Reading the interface between a minibinder and a cupin domain

The starting design is an 85-residue helical minibinder that lays its first two helices against a cupin type-2 domain-containing protein, on a surface made mostly of loops. Every structure and binding effect described here is a computer prediction, and none has been measured.

Target sequence: MIINPENVPSRTSSIYPAEFQPLVIGRVKQALGNAAGLRNFGVNLVTLAPGSCSALRHWHTKQDEFIYLIQGEVTLVTNAGEQILKPGMMAGFAAGKADGHQLVNHSQALVVYLEVGDRTADDEAYYPDDDLVAKSDAGGNRIFTHQDGALYET

Starting binder sequence: SNFFDNMSEDEIADELKKHFRKRVNRLIKYAKLKGEADEDTLMKAVDYMIEVFELDGKENGVTDKKWKEVKKSMKKYAREEIKKQ

A model of the two together, with the target as the first chain:
Amino acid sequence: MIINPENVPSRTSSIYPAEFQPLVIGRVKQALGNAAGLRNFGVNLVTLAPGSCSALRHWHTKQDEFIYLIQGEVTLVTNAGEQILKPGMMAGFAAGKADGHQLVNHSQALVVYLEVGDRTADDEAYYPDDDLVAKSDAGGNRIFTHQDGALYET
Amino acid sequence: SNFFDNMSEDEIADELKKHFRKRVNRLIKYAKLKGEADEDTLMKAVDYMIEVFELDGKENGVTDKKWKEVKKSMKKYAREEIKKQ
């Protein structure tokens, strides 16, 4: 199925607990994979306004992530520090590698990248800079806790 | 739950302006550190920010009428801060 991004709805919402949601204002996602009926992995076209970020810095226990930078210059933040990516560059974030990653737009232009993430079940996400853990419940729904296991209000 | 849940349109507008102002201040700071503080280029960056913040506002119930007011306030703040540089 051919996908024209112009025909895919934009959204700005996030799955984070309410107190973390303002941190990703200025991020716009278009769910390209879902528009084509893909089920086993997500494919999103992501736009970051100047000063915006991709996500809270995080890593996954079971889900791989991959990005391809289409437009603009973006800062990749990892345990190794900050690195600039330019259009045409790519990055992969293998499941189980405990090195949190985040893209931040420190430039004066829009950043546009393709994001691919698998949907492997029973994944957890860890957030090195925040009191936040993402887990899966028995039904496969994402739940968020404090690092000590206490639930956030939904 | 959405961060904007249980907020009035005016409260949502105020939160968007608050976060926008923080982003403008960071934009200017980083531009100065990089030696990239051209006023026209900075104002274009601000326009990109406003376009995306508009999507957030509209998804959360900010009307076109209210948004015109918010956008005017955002542009005024950004111009004033950029000219201070």

The binder's N-terminal loop touches target Gln21 and Pro22. Helix 1 runs from target Pro22 and Ile25 past Gly51 and Ser52 to His106 and Gln108, while helix 2 crosses from target Gln108 over Pro50 and Val28 to Thr12. Each round mutates the binder and compares the result with the baseline, the best design so far.

Round 1 makes D56V in helix 2, and the variant is predicted to outperform the starting design by a wide margin. Asp56 both hydrogen bonds to target Thr12 and packs against it, whereas valine keeps only the packing. A likely explanation is that a carboxylate pays heavily for shedding water at an interface, more than this hydrogen bond returns, while a compact nonpolar group sits comfortably beside threonine. D56V enters the baseline.

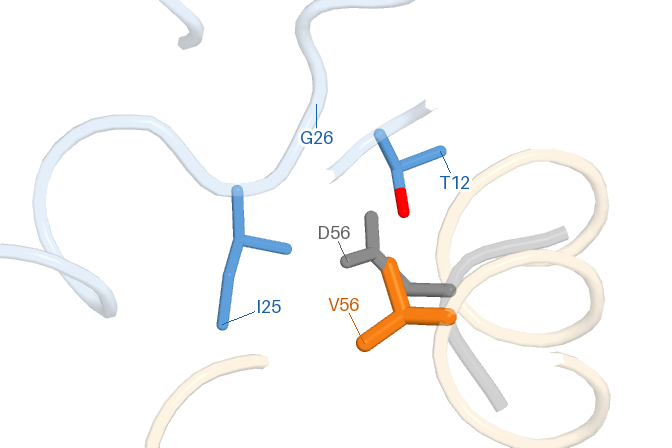
D56V beside target Thr12, Ile25 and Gly26, with the old side chain in gray, the new one in orange and target residues in blue. The close-ups each come from a single predicted structure, whose polar contacts are dashed; the text follows the consensus of the predictions, so the two can differ.

In round 2, with T41S, M49I and L55K together in helix 2, predicted binding is enhanced. Ser41 nearly loses the threonine's contact with target Gln108. Ile49 takes over from methionine against target Pro50, and Lys55 rests on target Val28 as leucine did, presumably through its carbon chain. Binder Arg23 also gains a hydrogen bond to the backbone of target Pro50. The less flexible isoleucine may suit the rigid proline ring, but the gain cannot be assigned to any one mutation. All three are carried forward.

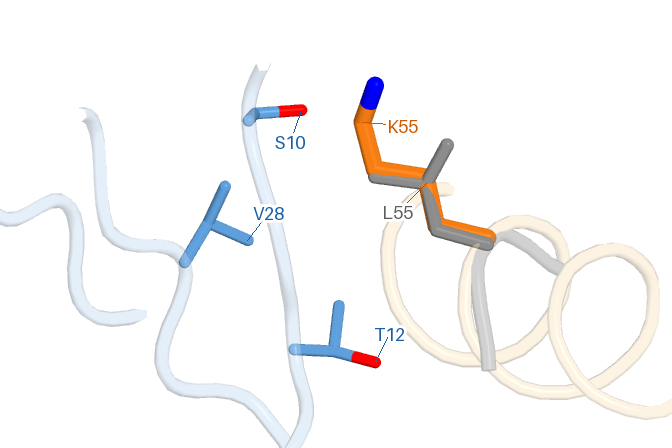
L55K with target Ser10, Thr12 and Val28.

Round 3 tests Y48L, which behaves in the model as a binder about equivalent to the baseline. Leucine covers the same target residues as tyrosine, Pro50, Ala109 and Leu110, so this nonpolar patch seems to need neither the ring nor the hydroxyl. Elsewhere, binder Arg23 and Ala45 let go of target Pro50, while Arg26, Leu27 and Lys55 pick up contacts. The baseline keeps tyrosine.

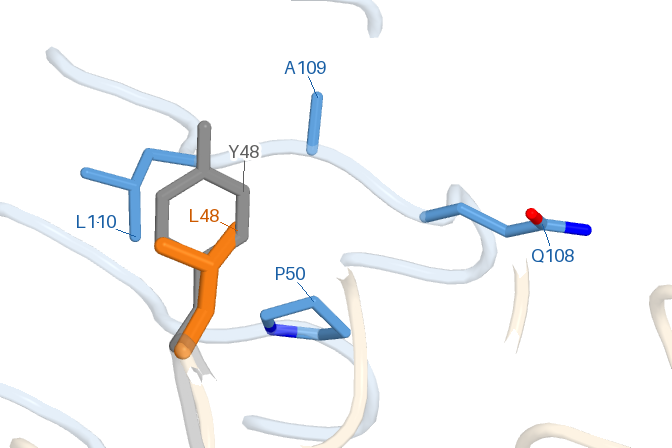
Y48L with target Pro50, Gln108, Ala109 and Leu110.

Round 4 combines F3A, E36K and Y48W, a change that seems to hurt predicted binding. Ala3, in the N-terminal loop, keeps the backbone hydrogen bond to target Gln21 but no longer reaches Pro22. Trp48 stays on target Pro50 and Leu110 but loses Ala109, perhaps because its larger ring fits less closely. Lys36 preserves the backbone hydrogen bond to target Gln108. The lost packing is a plausible cause, though the charge reversal could also contribute, and the set is dropped.

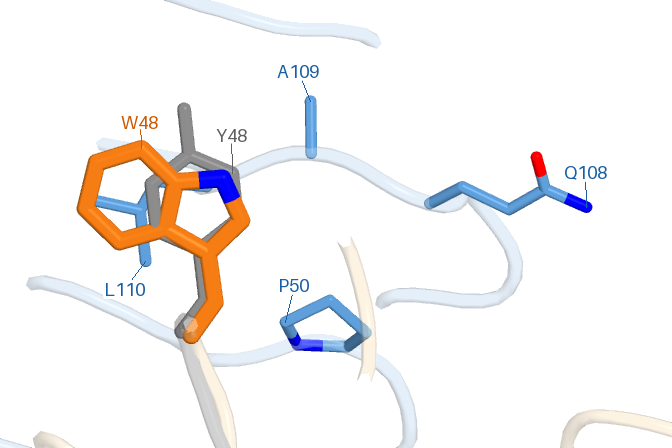
Y48W with target Pro50, Gln108, Ala109 and Leu110.

In round 5, F3L, H19K and V52N yield a binder expected to grip the target far less firmly. Leu3 gives up packing on target Ala18 and Gln21, and Lys19 in helix 1 keeps target Pro22 but loses Ile25. In helix 2, Val52 lies against target Gly26, Val28 and Ala49; asparagine adds a hydrogen bond to the Gly26 backbone but leaves Val28. An amide may be costly to bury among such neighbors, although the other mutations could share the blame. None is kept.

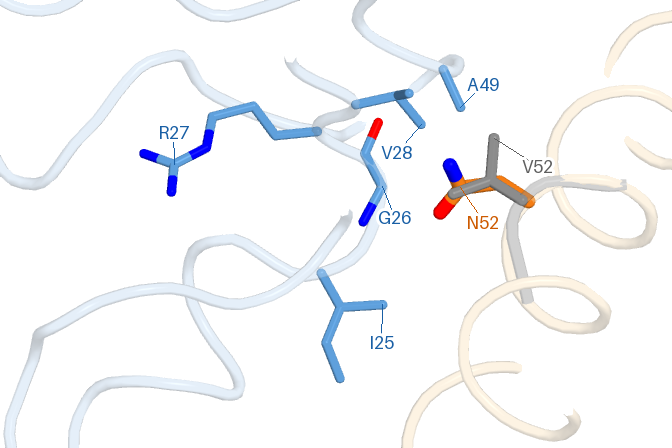
V52N with target Ile25, Gly26, Arg27, Val28 and Ala49.

Round 6 brings F3Y, Y48L and V52I, and the set roughly matches the baseline in predicted binding. Tyr3 packs on target Gln21 and Pro22, though not Ala18. Leu48 and Ile52 retain their predecessors' partners, as one might expect when nonpolar surface is preserved. Binder Arg23 exchanges its hydrogen bonds to target Pro50 and Ser52 for bonding to the Pro22 backbone, which suggests it has several workable arrangements. The baseline stands.

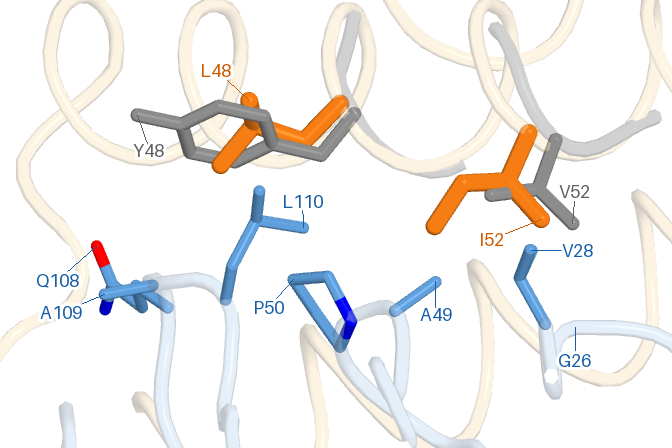
V52I and Y48L with target Gly26, Val28, Ala49, Pro50, Gln108, Ala109 and Leu110.

In round 7, with I49R alone, predicted binding is sharply diminished. Ile49 packs on target Pro50, but the arginine variant cannot be placed reliably on the target, so there are no new contacts to read. A long, charged side chain is probably hard to accommodate where isoleucine or methionine meets the proline ring. Isoleucine stays.

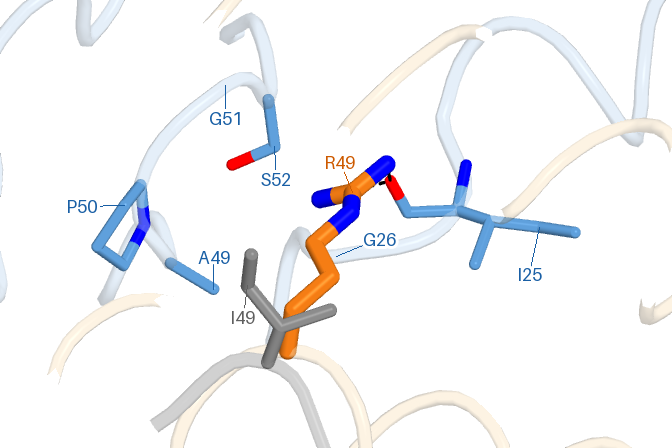
I49R with target Ile25, Gly26, Ala49, Pro50, Gly51 and Ser52.

Round 8 introduces F53M in helix 2, and the variant is modelled as about equal to the baseline. Methionine packs on target Ile25 just as phenylalanine does, suggesting that the contact calls for hydrophobic surface and need not be aromatic. Nearby, binder Val52 loses target Val28 and binder Lys55 gains target Ser10. Phe53 is retained.

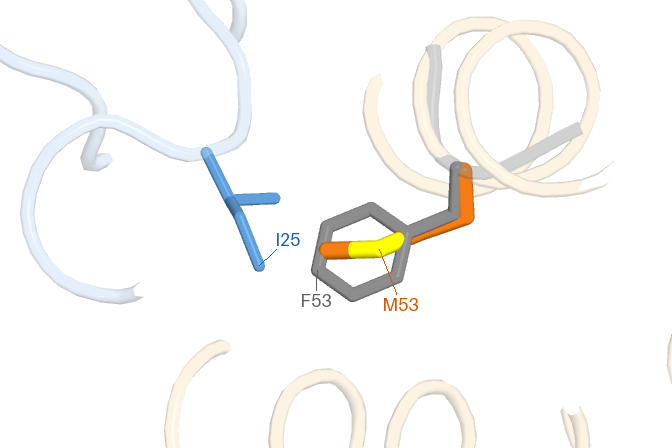
F53M beside target Ile25.

The I49F change of round 9 seems to hurt a great deal in the prediction. Phenylalanine keeps target Pro50 and even adds target Ala49. However, binder His19 loses target Ile25, and binder Arg23 loses its hydrogen bond to target Pro50 and its packing on Gly51. The ring may be wedging helix 1 away from the surface. Taken with the arginine result, this suggests that the site limits size as well as preferring a nonpolar group. The mutation is discarded.

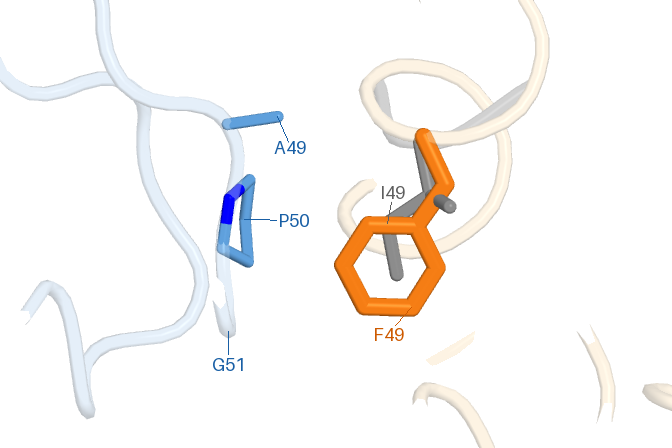
I49F with target Ala49, Pro50 and Gly51.

In round 10, F3L, V52A and F53Y give a binder predicted to hold the target about as firmly as the baseline. Leu3 packs on target Gln21 and Pro22, and Tyr53 stays on target Ile25. Ala52 touches only target Gly26, while binder His19 gains a hydrogen bond to the target Pro22 backbone. Since F3L and the loss of the Val28 contact are both tolerated here, suspicion for round 5 shifts toward H19K or the polarity of Asn52. The baseline is unchanged.

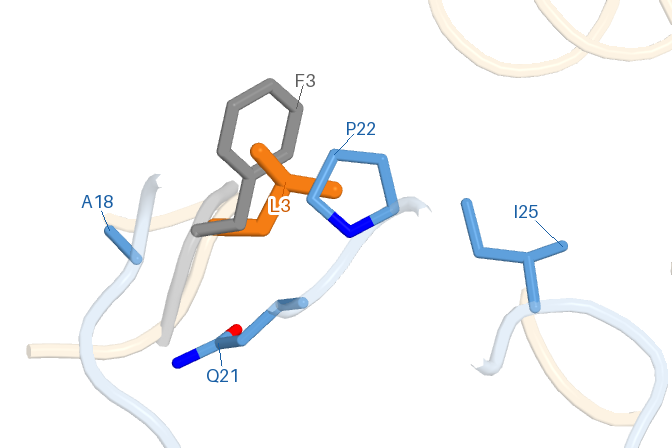
F3L with target Ala18, Gln21, Pro22 and Ile25.

Round 11 joins Y48L and V52I with S73D, and their predicted standing is level with the baseline. Leu48 and Ile52 again preserve the packing around target Pro50 and Val28. Binder Arg23 shifts as in round 6, and binder Arg26 engages target Gly51. Position 73, in helix 3, makes no lasting contact with the target as serine or aspartate, which may be why a new charge passes unnoticed. Nothing is carried forward.

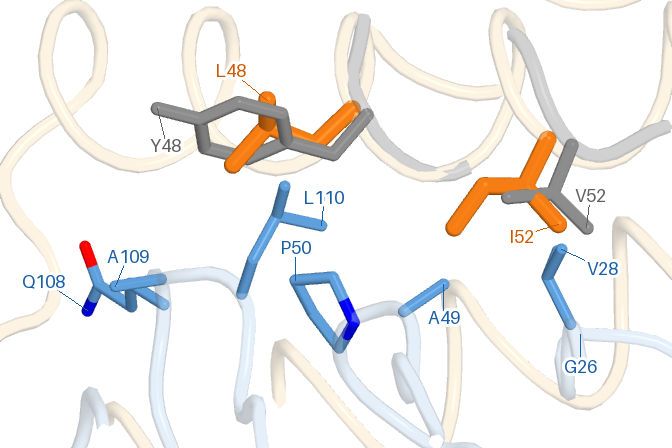
Y48L and V52I with target Gly26, Val28, Ala49, Pro50, Gln108, Ala109 and Leu110.

In round 12, in the presence of N2D, Y30D and V52T, computed binding is greatly diminished. Position 2 only brushes the target before and after. Tyr30 in helix 1 packs on target His106, which aspartate hardly reaches, and a new hydrogen bond from binder Lys34 to the His106 backbone does not rescue the variant. Thr52 keeps all of valine's partners but brings a hydroxyl among them. The missing ring, the added polarity or the extra negative charge could each matter. The set is rejected.

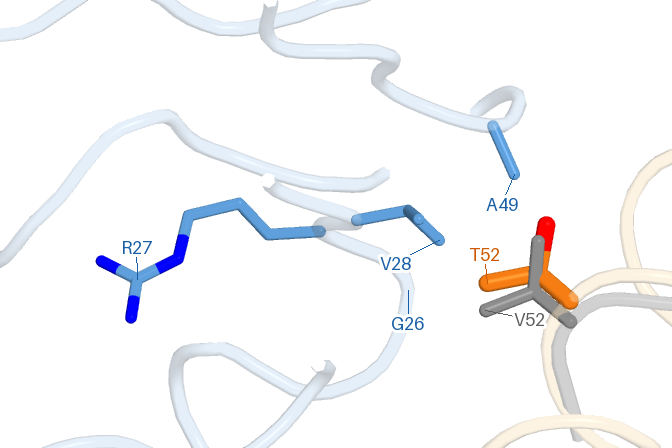
V52T with target Gly26, Arg27, Val28 and Ala49.

Round 13 makes F3S, R23F and Y30N, and the variant is modelled as a severely compromised binder. No dependable bound arrangement emerges, so only the old contacts can guide us. In the baseline, Arg23 hydrogen bonds to target Ser52 and the backbones of Ile25 and Pro50, which a phenylalanine side chain cannot do. The rings that cover target Pro22 and His106 disappear at the same time, and these losses cannot be separated. The baseline remains.

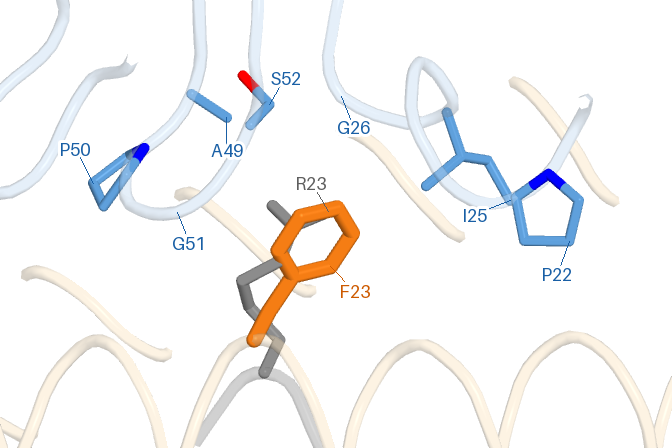
R23F with target Pro22, Ile25, Gly26, Ala49, Pro50, Gly51 and Ser52.

The E36Q change in round 14 seems to do essentially nothing to predicted binding. This residue, in the loop between helices 1 and 2, hydrogen bonds to target Gln108 through its own backbone. Glutamine preserves that bond, as lysine did earlier, so the contact appears independent of the side chain. Glu36 stays.

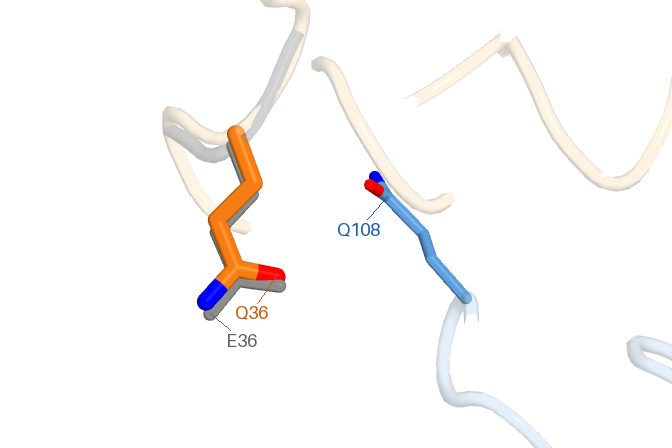
E36Q beside target Gln108.

In round 15, N2P, Y48W and V56M produce a binder with a much weaker predicted grip. Pro2 only grazes the target, but binder Ser1 and Phe3 lose their backbone hydrogen bonds to target Gln21, possibly because proline reshapes the loop. Trp48 again misses target Ala109. Met56 keeps target Thr12 and extends to Ile25, yet the extra reach does not offset whatever the set costs. None of these is adopted.

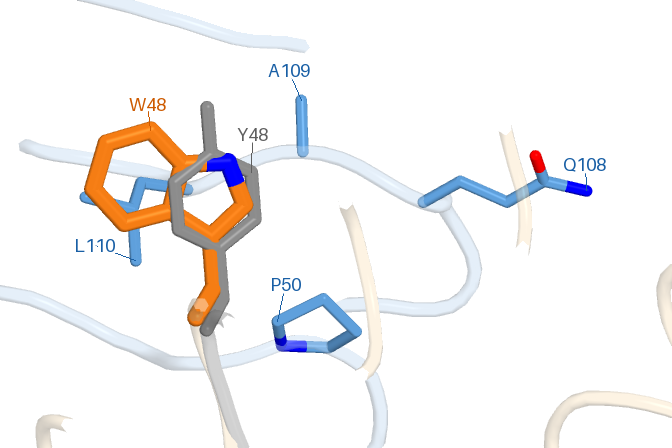
Y48W with target Pro50, Gln108, Ala109 and Leu110.

Round 16 combines L27K, Y30W and E59T, which are predicted to underperform the baseline. Where Leu27 in helix 1 has only glancing contacts, lysine hydrogen bonds to the backbones of target His106 and Ser107 and packs on Gln108. Trp30 remains on target His106. Thr59 in helix 2 still packs on target Thr12 but lacks the glutamate's hydrogen bonds, although binder Asn60 forms a replacement. Binder Phe3 and Val52 also lose some packing. The contacts, with gains and losses mixed, do not settle the cause, and the set is dropped.

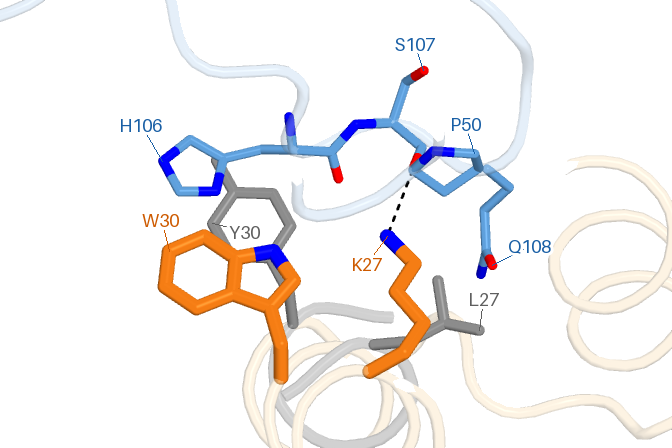
L27K and Y30W with target Pro50, His106, Ser107 and Gln108.

The best design overall is the one from round 2, carrying T41S, M49I, L55K and D56V. It has a confidently modelled interface and is predicted to bind far better than the start.

Final binder sequence: SNFFDNMSEDEIADELKKHFRKRVNRLIKYAKLKGEADEDSLMKAVDYIIEVFEKVGKENGVTDKKWKEVKKSMKKYAREEIKKQ

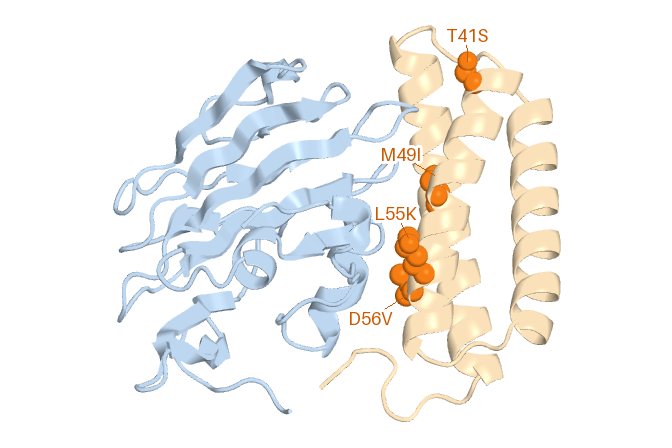
The final complex, with the target in pale blue, the binder in pale orange and the side chains that differ from the start as orange spheres.

For this target, the predictions favor a nonpolar, well-fitted face on helix 2. The clearest preferences, drawn from single mutations, are valine over aspartate at binder position 56, beside target Thr12, and no arginine or phenylalanine at position 49, where isoleucine fits against target Pro50. Position 48 accepts tyrosine or leucine, and position 53 phenylalanine or methionine. Position 52 takes valine and, in the combinations tried, isoleucine or alanine.

Around that core, the predictions favor keeping Arg23 for hydrogen bonds to the target's loops, His19 on target Pro22 and Ile25, Tyr30 on target His106, Glu59 on target Thr12, and a sizable hydrophobic residue at position 3. They also caution against polar residues at 52, tryptophan at 48 and proline at 2. These lessons are less certain because they come from combined mutations. Throughout, added contacts alone are a poor guide, and the favored side chains are those whose size and polarity suit their neighbors.